Editing an antibody Fv against a c-type cytochrome

The target was a c-type cytochrome from Devosia sp. SL43.

Target sequence: MKAWILAIALLAAITGPAASQDRAGDEIYRDYCSACHAPANVMVNSPKAGVARDWNTRLARGLPALLKSAIEGFEAMPPKGLCEDCSDEELEAAIRFMAGLSD

Starting Fv, numbered sequentially along each chain: VH: QVQLQQSGAEVKKPGESLKISCKGSGYIFKMSFVGWVRQMPGKGLEWMGIIFEPVGTARYSPSFQGQVTISADKSISTAYMQWSSLKASDTAMYYCARDDDGDDDDDDDDDDGYELIWGQGTMVTVSS VL: DIQMTQSPSTLSASVGDRVTITCRASQSIGSKLAWYQQKPGKAPKLLIYQADTLQSGVPSRFSGSESGTEFTLTISSLQPDDFATYYCQQSGSPPITFGQGTKLEIK

In silico complex, binder last:
């Protein structure tokens, strides 16, 4: 009986911090990246979301290098994929999504 | 439902200018491209070039660089191909293709149903 | 430019046949190969992308495979609607290039 009340109090303490309002990686991908990075986009030479072979060599450079390329632009890829209001964290989440990486 | 409507067939003489269009409907453009493919009568498919609409910069196959101009008007969801001086060898069917950016409200799986949509083609005939 | 060589140029077959069309790239293109079907007077229709992935709505009798620079489109049991011209297309190295086409005719 008294143990139940303590569990409720602990749950109230967890709600305090403002959760990140960053958009999910799949949302950023869908809105900004998929125009070029969707696997069915056969008109653009770019690494395709969910195609491990496309990302393996690129991942050998490390996520920080991939993120830097996305922020600055690379070859035909415009800076930030034209997501001017994307945070670095949002862009990394999109890269992780496309490369098939977990958090 | 996303659809592409290309402008109607054209019959032209050598030396005339021409601008053909590819208009999207039922589509919200955040990030989009339009690609162009030529098919000469009785021949195969040829990639001509692409425009990335938000940037407005076109990229061309080397075979078509300087031969045509690809442009877009984002405010009316329309891409264009333009010749300043047509030749008889420009006689062909011209197709446009663009992404469906998945603006359907379906989040059933991680894949947002992305697909490539083709226009019906514009036949251009250039003869004296 | 990467040359895409299709074979055969013309193929005659009957309904129910298993049909194989081959496309060879002059250089490595990874898995960046698409297959299209085109009927007279119509736009090309994407069947397969990434060498072996079926586009949504394409019947499962269509399949694709790759081995090195050689790619194959297979129709496991030919239907009347499948008589058309088929093109391969690479996007592994600019510029994008197509094979010359394979016309699939009724026997």
């Amino acid at each position: 009986m008294k143990a139940w009340i303590l569990a409720i109090a602990l749950l109230a303490a967890i709600t305090g911090p403002a959760a990140s309002q960053d958009r999910a990686g799949d949302e950023i991908y869908r809105d900004y990246c998929s125009a070029c990075h969707a696997p069915a986009n056969v008109m653009v030479n770019s690494p395709k979301a969910g195609v491990a072979r496309d990302w393996n060599t690129r991942l050998a450079r490390g996520l920080p290098a991939l993120l830097k390329s996305a922020i600055e632009g690379f070859e035909a890829m415009p800076p930030k994929g034209l997501c001017e209001d994307c945070s670095d964290e949002e862009l990394e989440a999109a890269i992780r999504f496309m490369a098939g990486l977990s958090d | 439902q996303v659809q592409l409507q290309q402008s109607g067939a054209e019959v032209k003489k050598p030396g005339e200018s021409l601008k053909i269009s590819c208009k999207g409907s039922g589509y919200i453009f955040k990030m989009s491209f339009v690609g162009w493919v030529r098919q000469m009568p009785g021949k195969g498919l040829e990639w001509m070039g692409i425009i990335f609409e938000p940037v407005g910069t076109a990229r061309y196959s080397p075979s078509f660089q300087g031969q045509v101009t690809i442009s877009a008007d984002k405010s009316i969801s329309t891409a264009y191909m333009q010749w300043s001086s047509l030749k008889a060898s420009d006689t062909a069917m011209y197709y446009c293709a663009r992404d469906d950016d998945g603006d359907d409200d379906d989040d059933d799986d991680d894949d947002d149903g992305y697909e490539l949509i083709w226009g019906q083609g514009t036949m251009v005939t250039v003869s004296s | 430019d990467i040359q895409m060589t299709q074979s055969p140029s013309t193929l005659s077959a009957s309904v129910g046949d298993r049909v194989t069309i081959t496309c060879r790239a002059s250089q490595s293109i990874g898995s960046k190969l698409a297959w299209y079907q085109q009927k007279p007077g119509k736009a090309p229709k994407l069947l397969i992308y990434q060498a072996d992935t079926l586009q949504s709505g394409v019947p499962s009798r269509f399949s694709g495979s790759e081995s090195g620079t050689e790619f194959t489109l297979t129709i496991s049991s030919l239907q009347p609607d499948d008589f058309a011209t088929y093109y391969c297309q690479q996007s592994g190295s600019p510029p994008i290039t197509f094979g010359q086409g394979t016309k699939l005719e009724i026997k």

All structures and binding outcomes here were predicted by computation rather than measured.

1. Predicted affinity after VH Ile50Met/Arg59Met stood level with that of the starting design, which remained the reference, the best design so far and the basis for the next round. VH Ile50 had packed against target Met43, whereas the methionine only grazed it, and VH position 59 lost its contact with target Ala76. New contacts, including VH Trp47 against target Met43, may have offset the losses.

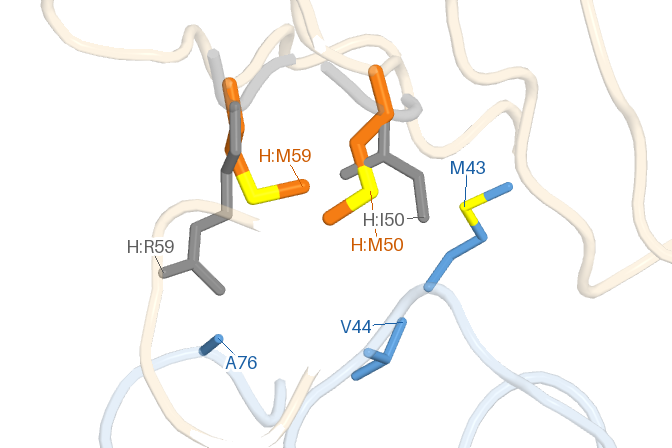
VH Ile50Met/Arg59Met, with old side chains in gray, new ones in orange, and target Met43, Val44 and Ala76 in blue. Each close-up shows one of several predicted models, with close polar atoms joined by dashes; a bond that most other predictions lack is treated as absent in the text.

2. Swapping in VH Pro54Val/Asp101Val was predicted to leave an equally good binder. VH Val54 lay against target Leu82 as the proline had, and VH Val101 reached target Ala35, where the aspartate had made no lasting contact. The added nonpolar contact brought no evident benefit, and neither edit was kept.

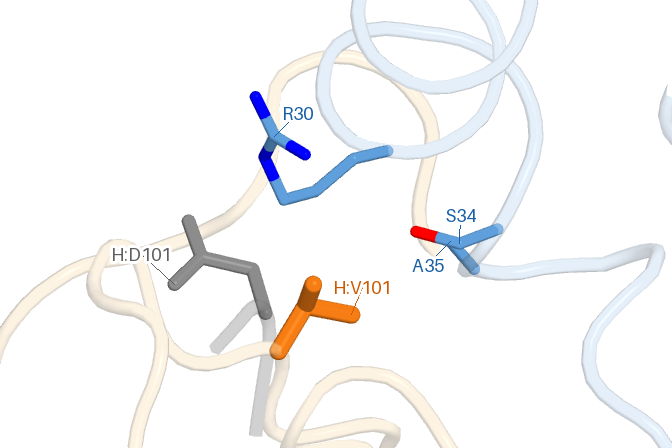
VH Asp101Val with target Arg30, Ser34 and Ala35.

3. In the model, VH Tyr114Thr with VL Gln50Val/Ser91Gln/Ile96Trp appeared to make binding far worse, and the set was discarded. In the reference, VH Tyr114 met target Ala35 and Ala38, VL Gln50 met target Val51, and VL Ile96 met target Met43. The variant could not be placed reliably on the target, so its contacts offered no explanation.

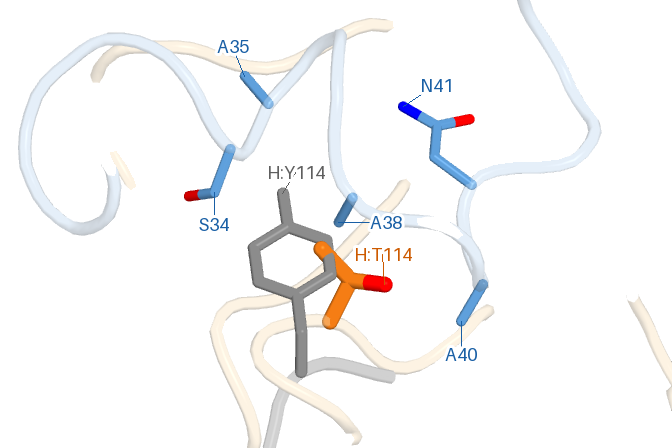
VH Tyr114Thr with target Ser34, Ala35 and Ala38.

4. With VH Phe33Val/Asp99Leu in place, the Fv was predicted to bind more tightly, and this variant became the reference. VH Asp99 had only brushed target Ala35, but the leucine packed against target Ala35, Ala40 and Asn41. VH position 33 gave up target Ala35, Asn41 and Met43 for Val44. Leucine plausibly suited this alanine-rich patch better than a carboxylate, which is costly to bury, although the two edits were not separated. Elsewhere, VH Val37 reached target Met43, and VH Tyr114 gained a hydrogen bond to target Ser34.

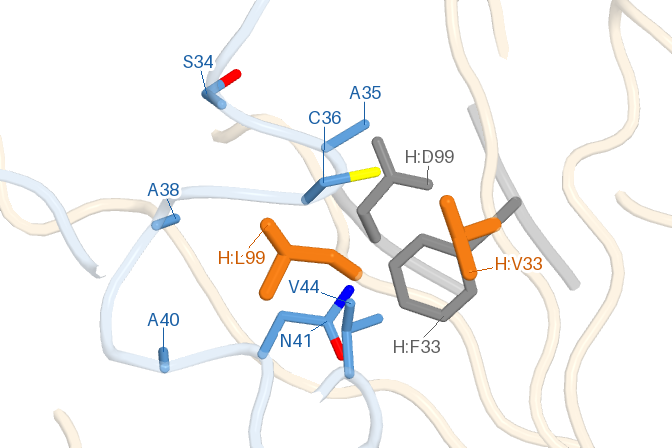
VH Phe33Val/Asp99Leu with target Ala35, Ala40, Asn41 and Val44.

5. VH Phe52Tyr with VL Ile96Val left predicted binding unchanged, and the reference stood. VH Tyr52 kept the contact with target Ala76 but lost Cys36. VL Ile96 had rested on target Met43 and Val44, while the shorter valine only skimmed target Val42 and Met43. Some loosening here was apparently tolerated.

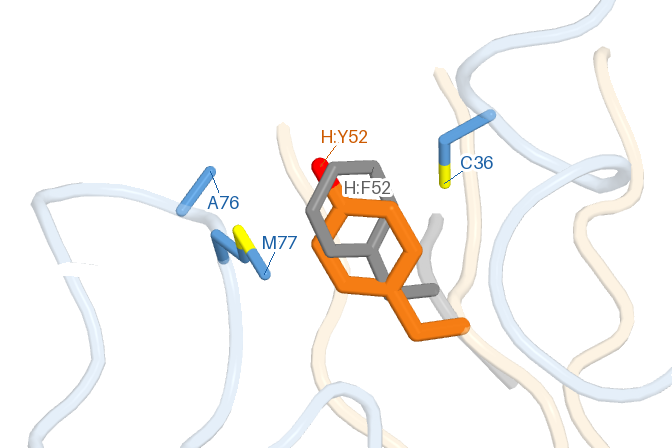
VH Phe52Tyr with target Cys36, Ala76 and Met77.

6. For VH Phe29Lys/Pro54Glu/Tyr114Trp with VL Ile96Pro, the prediction was weaker binding, and the edits were dropped. VH Trp114 still covered target Ser34 and Ala38 but lacked the tyrosine's hydrogen bond. VL Pro96 scarcely reached target Met43, VH Glu54 put a charge against nonpolar target Leu82, and VH Lys29 made only glancing contact. No single cause could be assigned.

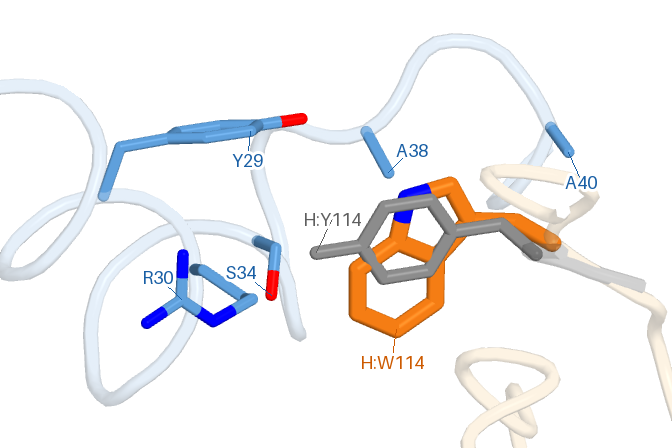
VH Tyr114Trp with target Ser34, Ala38 and Ala40.

7. Computed affinity after VH Met31Leu/Tyr114Lys matched that of the reference, which was retained. VH Leu31 took over the methionine's hydrophobic contacts with target Tyr32 and Leu82. VH Lys114 lost the tyrosine's close fit to target Ser34 and Ala38, including the hydrogen bond, suggesting that these interactions were dispensable.

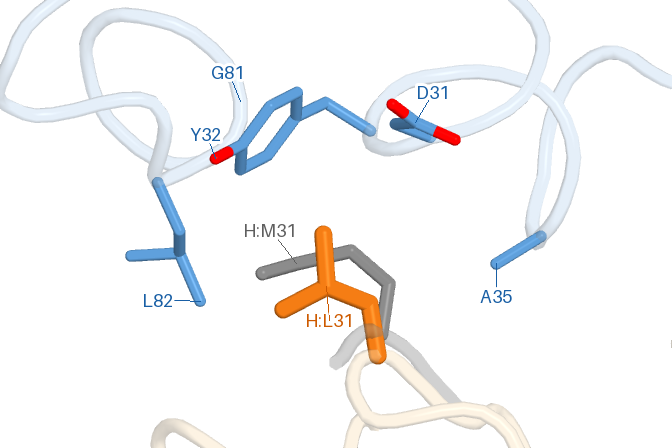
VH Met31Leu with target Tyr32 and Leu82.

8. Introducing VH Met31Tyr/Val33Ile/Tyr114His with VL Lys32Asn gave a binder of about equal modelled strength, so the reference stayed. VH Tyr31 still met target Tyr32 and Leu82, VH Ile33 added target Cys36, and VH His114 kept only target Ala38. VL Asn32 replaced the salt bridge to target Asp54 with a hydrogen bond, so a neutral polar partner seemed adequate there.

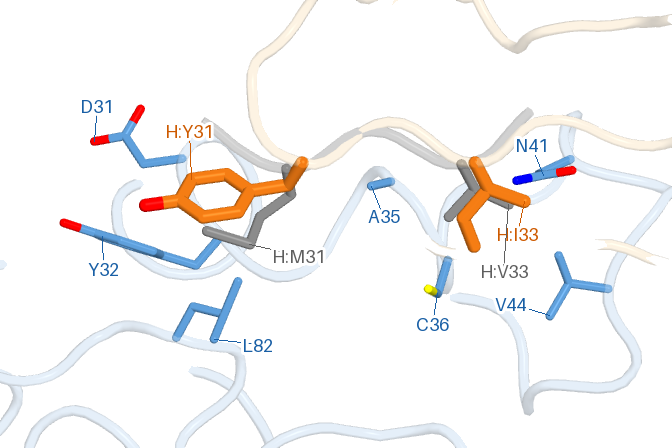
VH Met31Tyr/Val33Ile with target Tyr32, Cys36, Val44 and Leu82.

9. In the model, VH Lys30Ile/Met31Gly/Glu53Leu/Leu99Asp appeared to leave the Fv worse at binding, and none was carried forward. VH Gly31 had no side chain to lay against target Tyr32 and Leu82, although VH Ile30 touched both. VH Asp99 formed a hydrogen bond to target Asn41 but surrendered the leucine's contacts with target Ala35 and Ala40. Either loss of nonpolar packing could have mattered; VH position 53 made no lasting contact before or after.

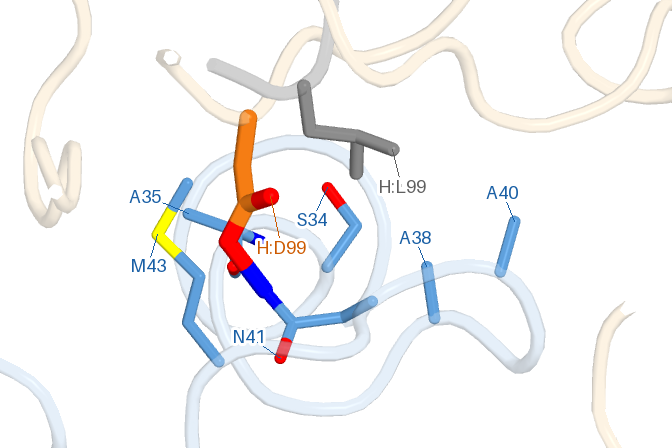
VH Leu99Asp with target Ala35, Ala40, Asn41 and Met43.

10. Carrying VH Met31His/Val55Ile, the Fv was expected to bind as before, and the reference was unchanged. VH His31 preserved the contacts with target Tyr32 and Leu82, and VH Ile55 sat against target Leu82 as the valine had. This surface appeared to accept quite varied side chains.

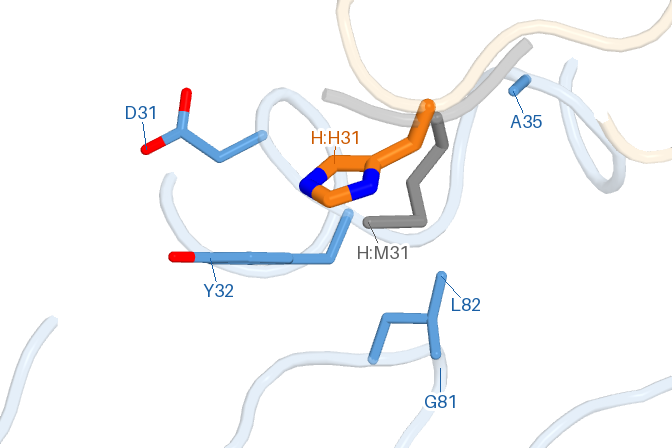
VH Met31His with target Tyr32 and Leu82.

11. VH Val55Phe with VL Ser31Tyr/Gly92Asn/Ile96Thr weakened predicted binding and was set aside. VH Phe55 added target Pro78, VL Tyr31 engaged target Val51, Arg53 and Asp54, and VL Asn92 kept the backbone hydrogen bond to target Asn45. However, VL Thr96 lost the close packing on target Met43 and Val44, VL Gln50 left target Val51, and VL Ser91 lost its bond to target Asn45. Since similarly sized valine had been tolerated at VL position 96, threonine's polarity may have contributed.

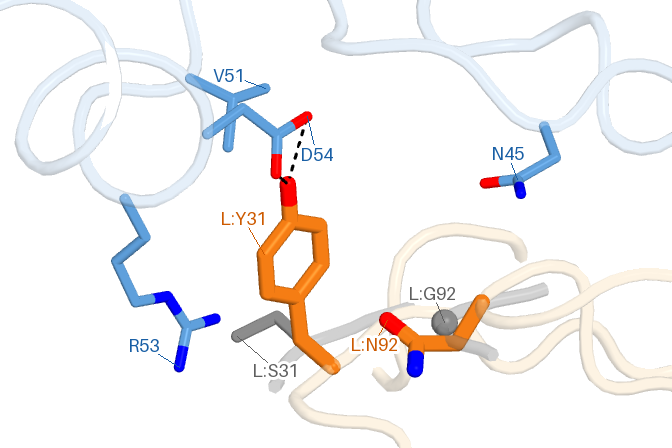
VL Ser31Tyr/Gly92Asn with target Asn45, Val51, Arg53 and Asp54.

12. For VH Pro54Phe with VL Tyr49Val, the prediction was unchanged binding, and neither edit was kept. VH Phe54 lost the proline's contact with target Leu82, while VL Val49 exchanged target Pro39 and Ala40 for Val42. Gains elsewhere, including a hydrogen bond from VL Lys32 to the backbone of target Ser46, may have compensated.

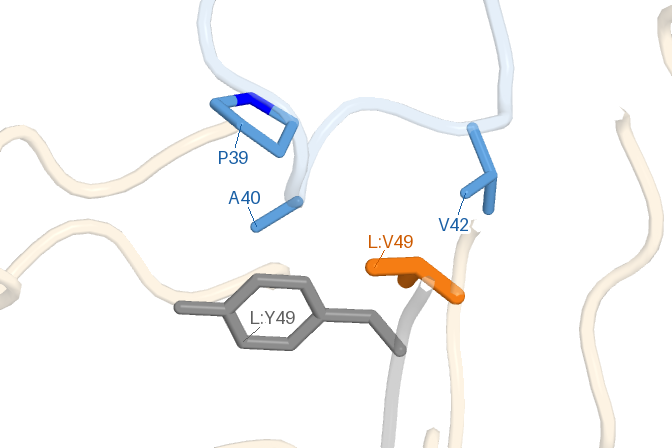
VL Tyr49Val with target Pro39, Ala40 and Val42.

13. Predicted affinity after VH Ile50Val/Leu99Gln/Leu116Ser with VL Ser93Trp fell below that of the reference, which stood. VH Gln99 held target Asn41 but not Ala35 or Ala40. The smaller VH Val50 and Ser116 both withdrew from target Met43, and VL Trp93, like the serine, only brushed target Asn45. Thinner hydrophobic cover over this target loop was a likely cause.

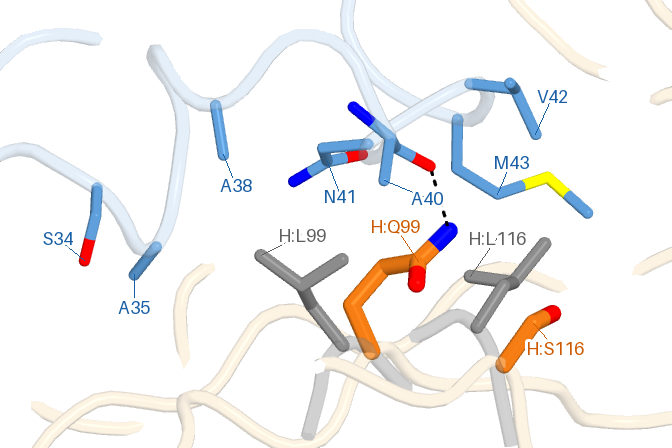
VH Leu99Gln/Leu116Ser with target Ala35, Ala40, Asn41 and Met43.

14. Swapping in VH Phe29Ile/Tyr114Lys with VL Gln50Leu/Gln89Trp was predicted to leave a weaker binder, and the set was dropped. VH Ile29 stayed clear of the target, and VH Lys114 lost the tyrosine's contacts, a loss tolerated in round 7. VL Leu50 added target Pro39, while VL Trp89 kept the hydrogen bond to the target Val42 backbone and added Met43. The contacts did not explain the decline, though the bulky tryptophan may have crowded the loop.

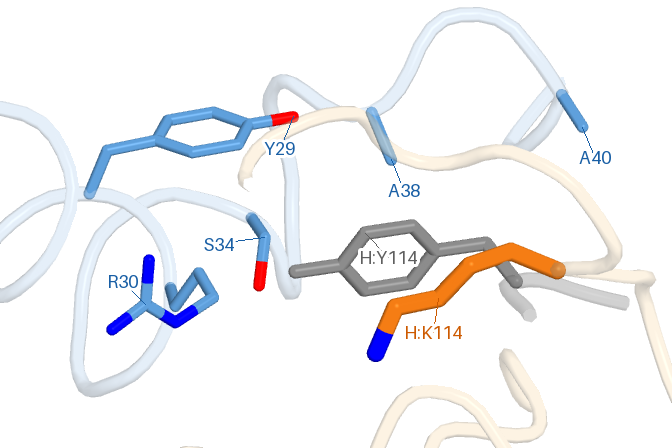
VH Tyr114Lys with target Ser34, Ala38 and Ala40.

15. In the model, VH Met31Val/Ile50Trp/Phe52Gly with VL Ser91Leu appeared to make binding no better or worse, and the reference remained. VH Gly52 gave up target Cys36 and Ala76, but VH Trp50 reached target Val44 and Ala76 instead of Met43, perhaps standing in for the missing ring. VH Val31 retained target Tyr32 and Leu82, and VL Leu91 added target Val42.

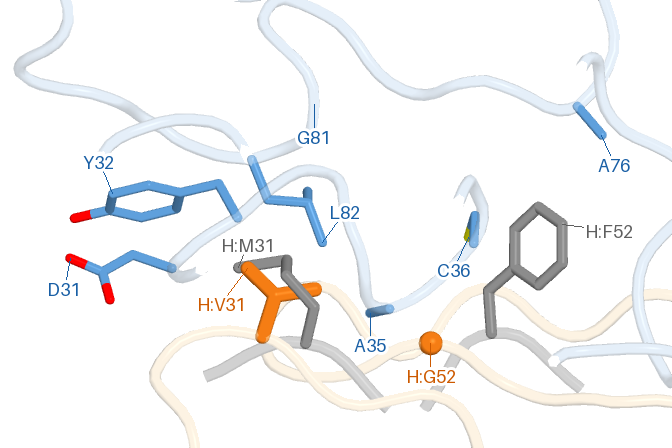
VH Met31Val/Phe52Gly with target Tyr32, Cys36, Ala76 and Leu82.

16. With VH Phe29Arg/Ser32Gln/Arg59Leu/Asp105Gln in place, the Fv was predicted to bind more tightly and became the reference. Unlike the phenylalanine, VH Arg29 grazed the target helix around Asp31. VH Gln32 only brushed target Ala35, VH Leu59 met target Ala76 as the arginine had, and VH Gln105 made no lasting contact. The hydrogen bond from VH Tyr114 to target Ser34 was lost. These contacts did not account for the gain, though attraction to target Asp31 or an uncharged partner for target Ala76 might have helped.

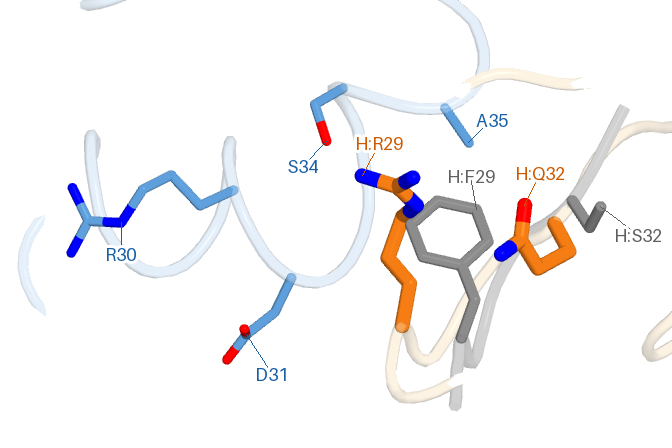
VH Phe29Arg/Ser32Gln with target Arg30, Asp31, Ser34 and Ala35.

The best design overall came from round 16. It carried VH Phe29Arg/Ser32Gln/Phe33Val/Arg59Leu/Asp99Leu/Asp105Gln, with VL unchanged, and was predicted to bind better than the starting Fv through a confidently modelled interface.

Final sequence: VH: QVQLQQSGAEVKKPGESLKISCKGSGYIRKMQVVGWVRQMPGKGLEWMGIIFEPVGTALYSPSFQGQVTISADKSISTAYMQWSSLKASDTAMYYCARLDDGDDQDDDDDDDGYELIWGQGTMVTVSS VL: DIQMTQSPSTLSASVGDRVTITCRASQSIGSKLAWYQQKPGKAPKLLIYQADTLQSGVPSRFSGSESGTEFTLTISSLQPDDFATYYCQQSGSPPITFGQGTKLEIK

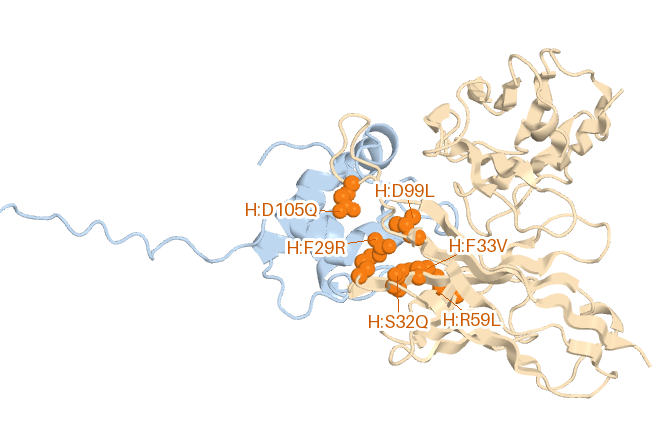
The final complex, with the target in pale blue, the Fv in pale orange and side chains that differ from the start as orange spheres.

The predictions favored a largely hydrophobic enclosure for the target loop from Ala40 to Asn45. VH Val37, Ile50, Leu116 and Trp118 and VL Ile96 surrounded target Met43, while VH Leu99, paired with a smaller residue at VH position 33, covered target Ala40 and Asn41. Hydrogen bonds ran from VH Trp47 and VL Gln89 to the loop's backbone, and from the VL Ser91 and Gly92 backbone to target Asn45.

The periphery was more permissive. Against target Tyr32 and Leu82, VH position 31 accepted aliphatic or aromatic side chains, and nonpolar VH Phe52 and Leu59 covered target Ala76. VL position 32 could meet target Asp54 with lysine or asparagine, and VH position 114 did not require tyrosine.

The predictions disfavored sets containing polar residues at VH positions 99 or 116, glycine at VH position 31, tryptophan at VL position 89, or tryptophan, proline or threonine at VL position 96. Each of these came with other edits, so their individual costs remained inferences.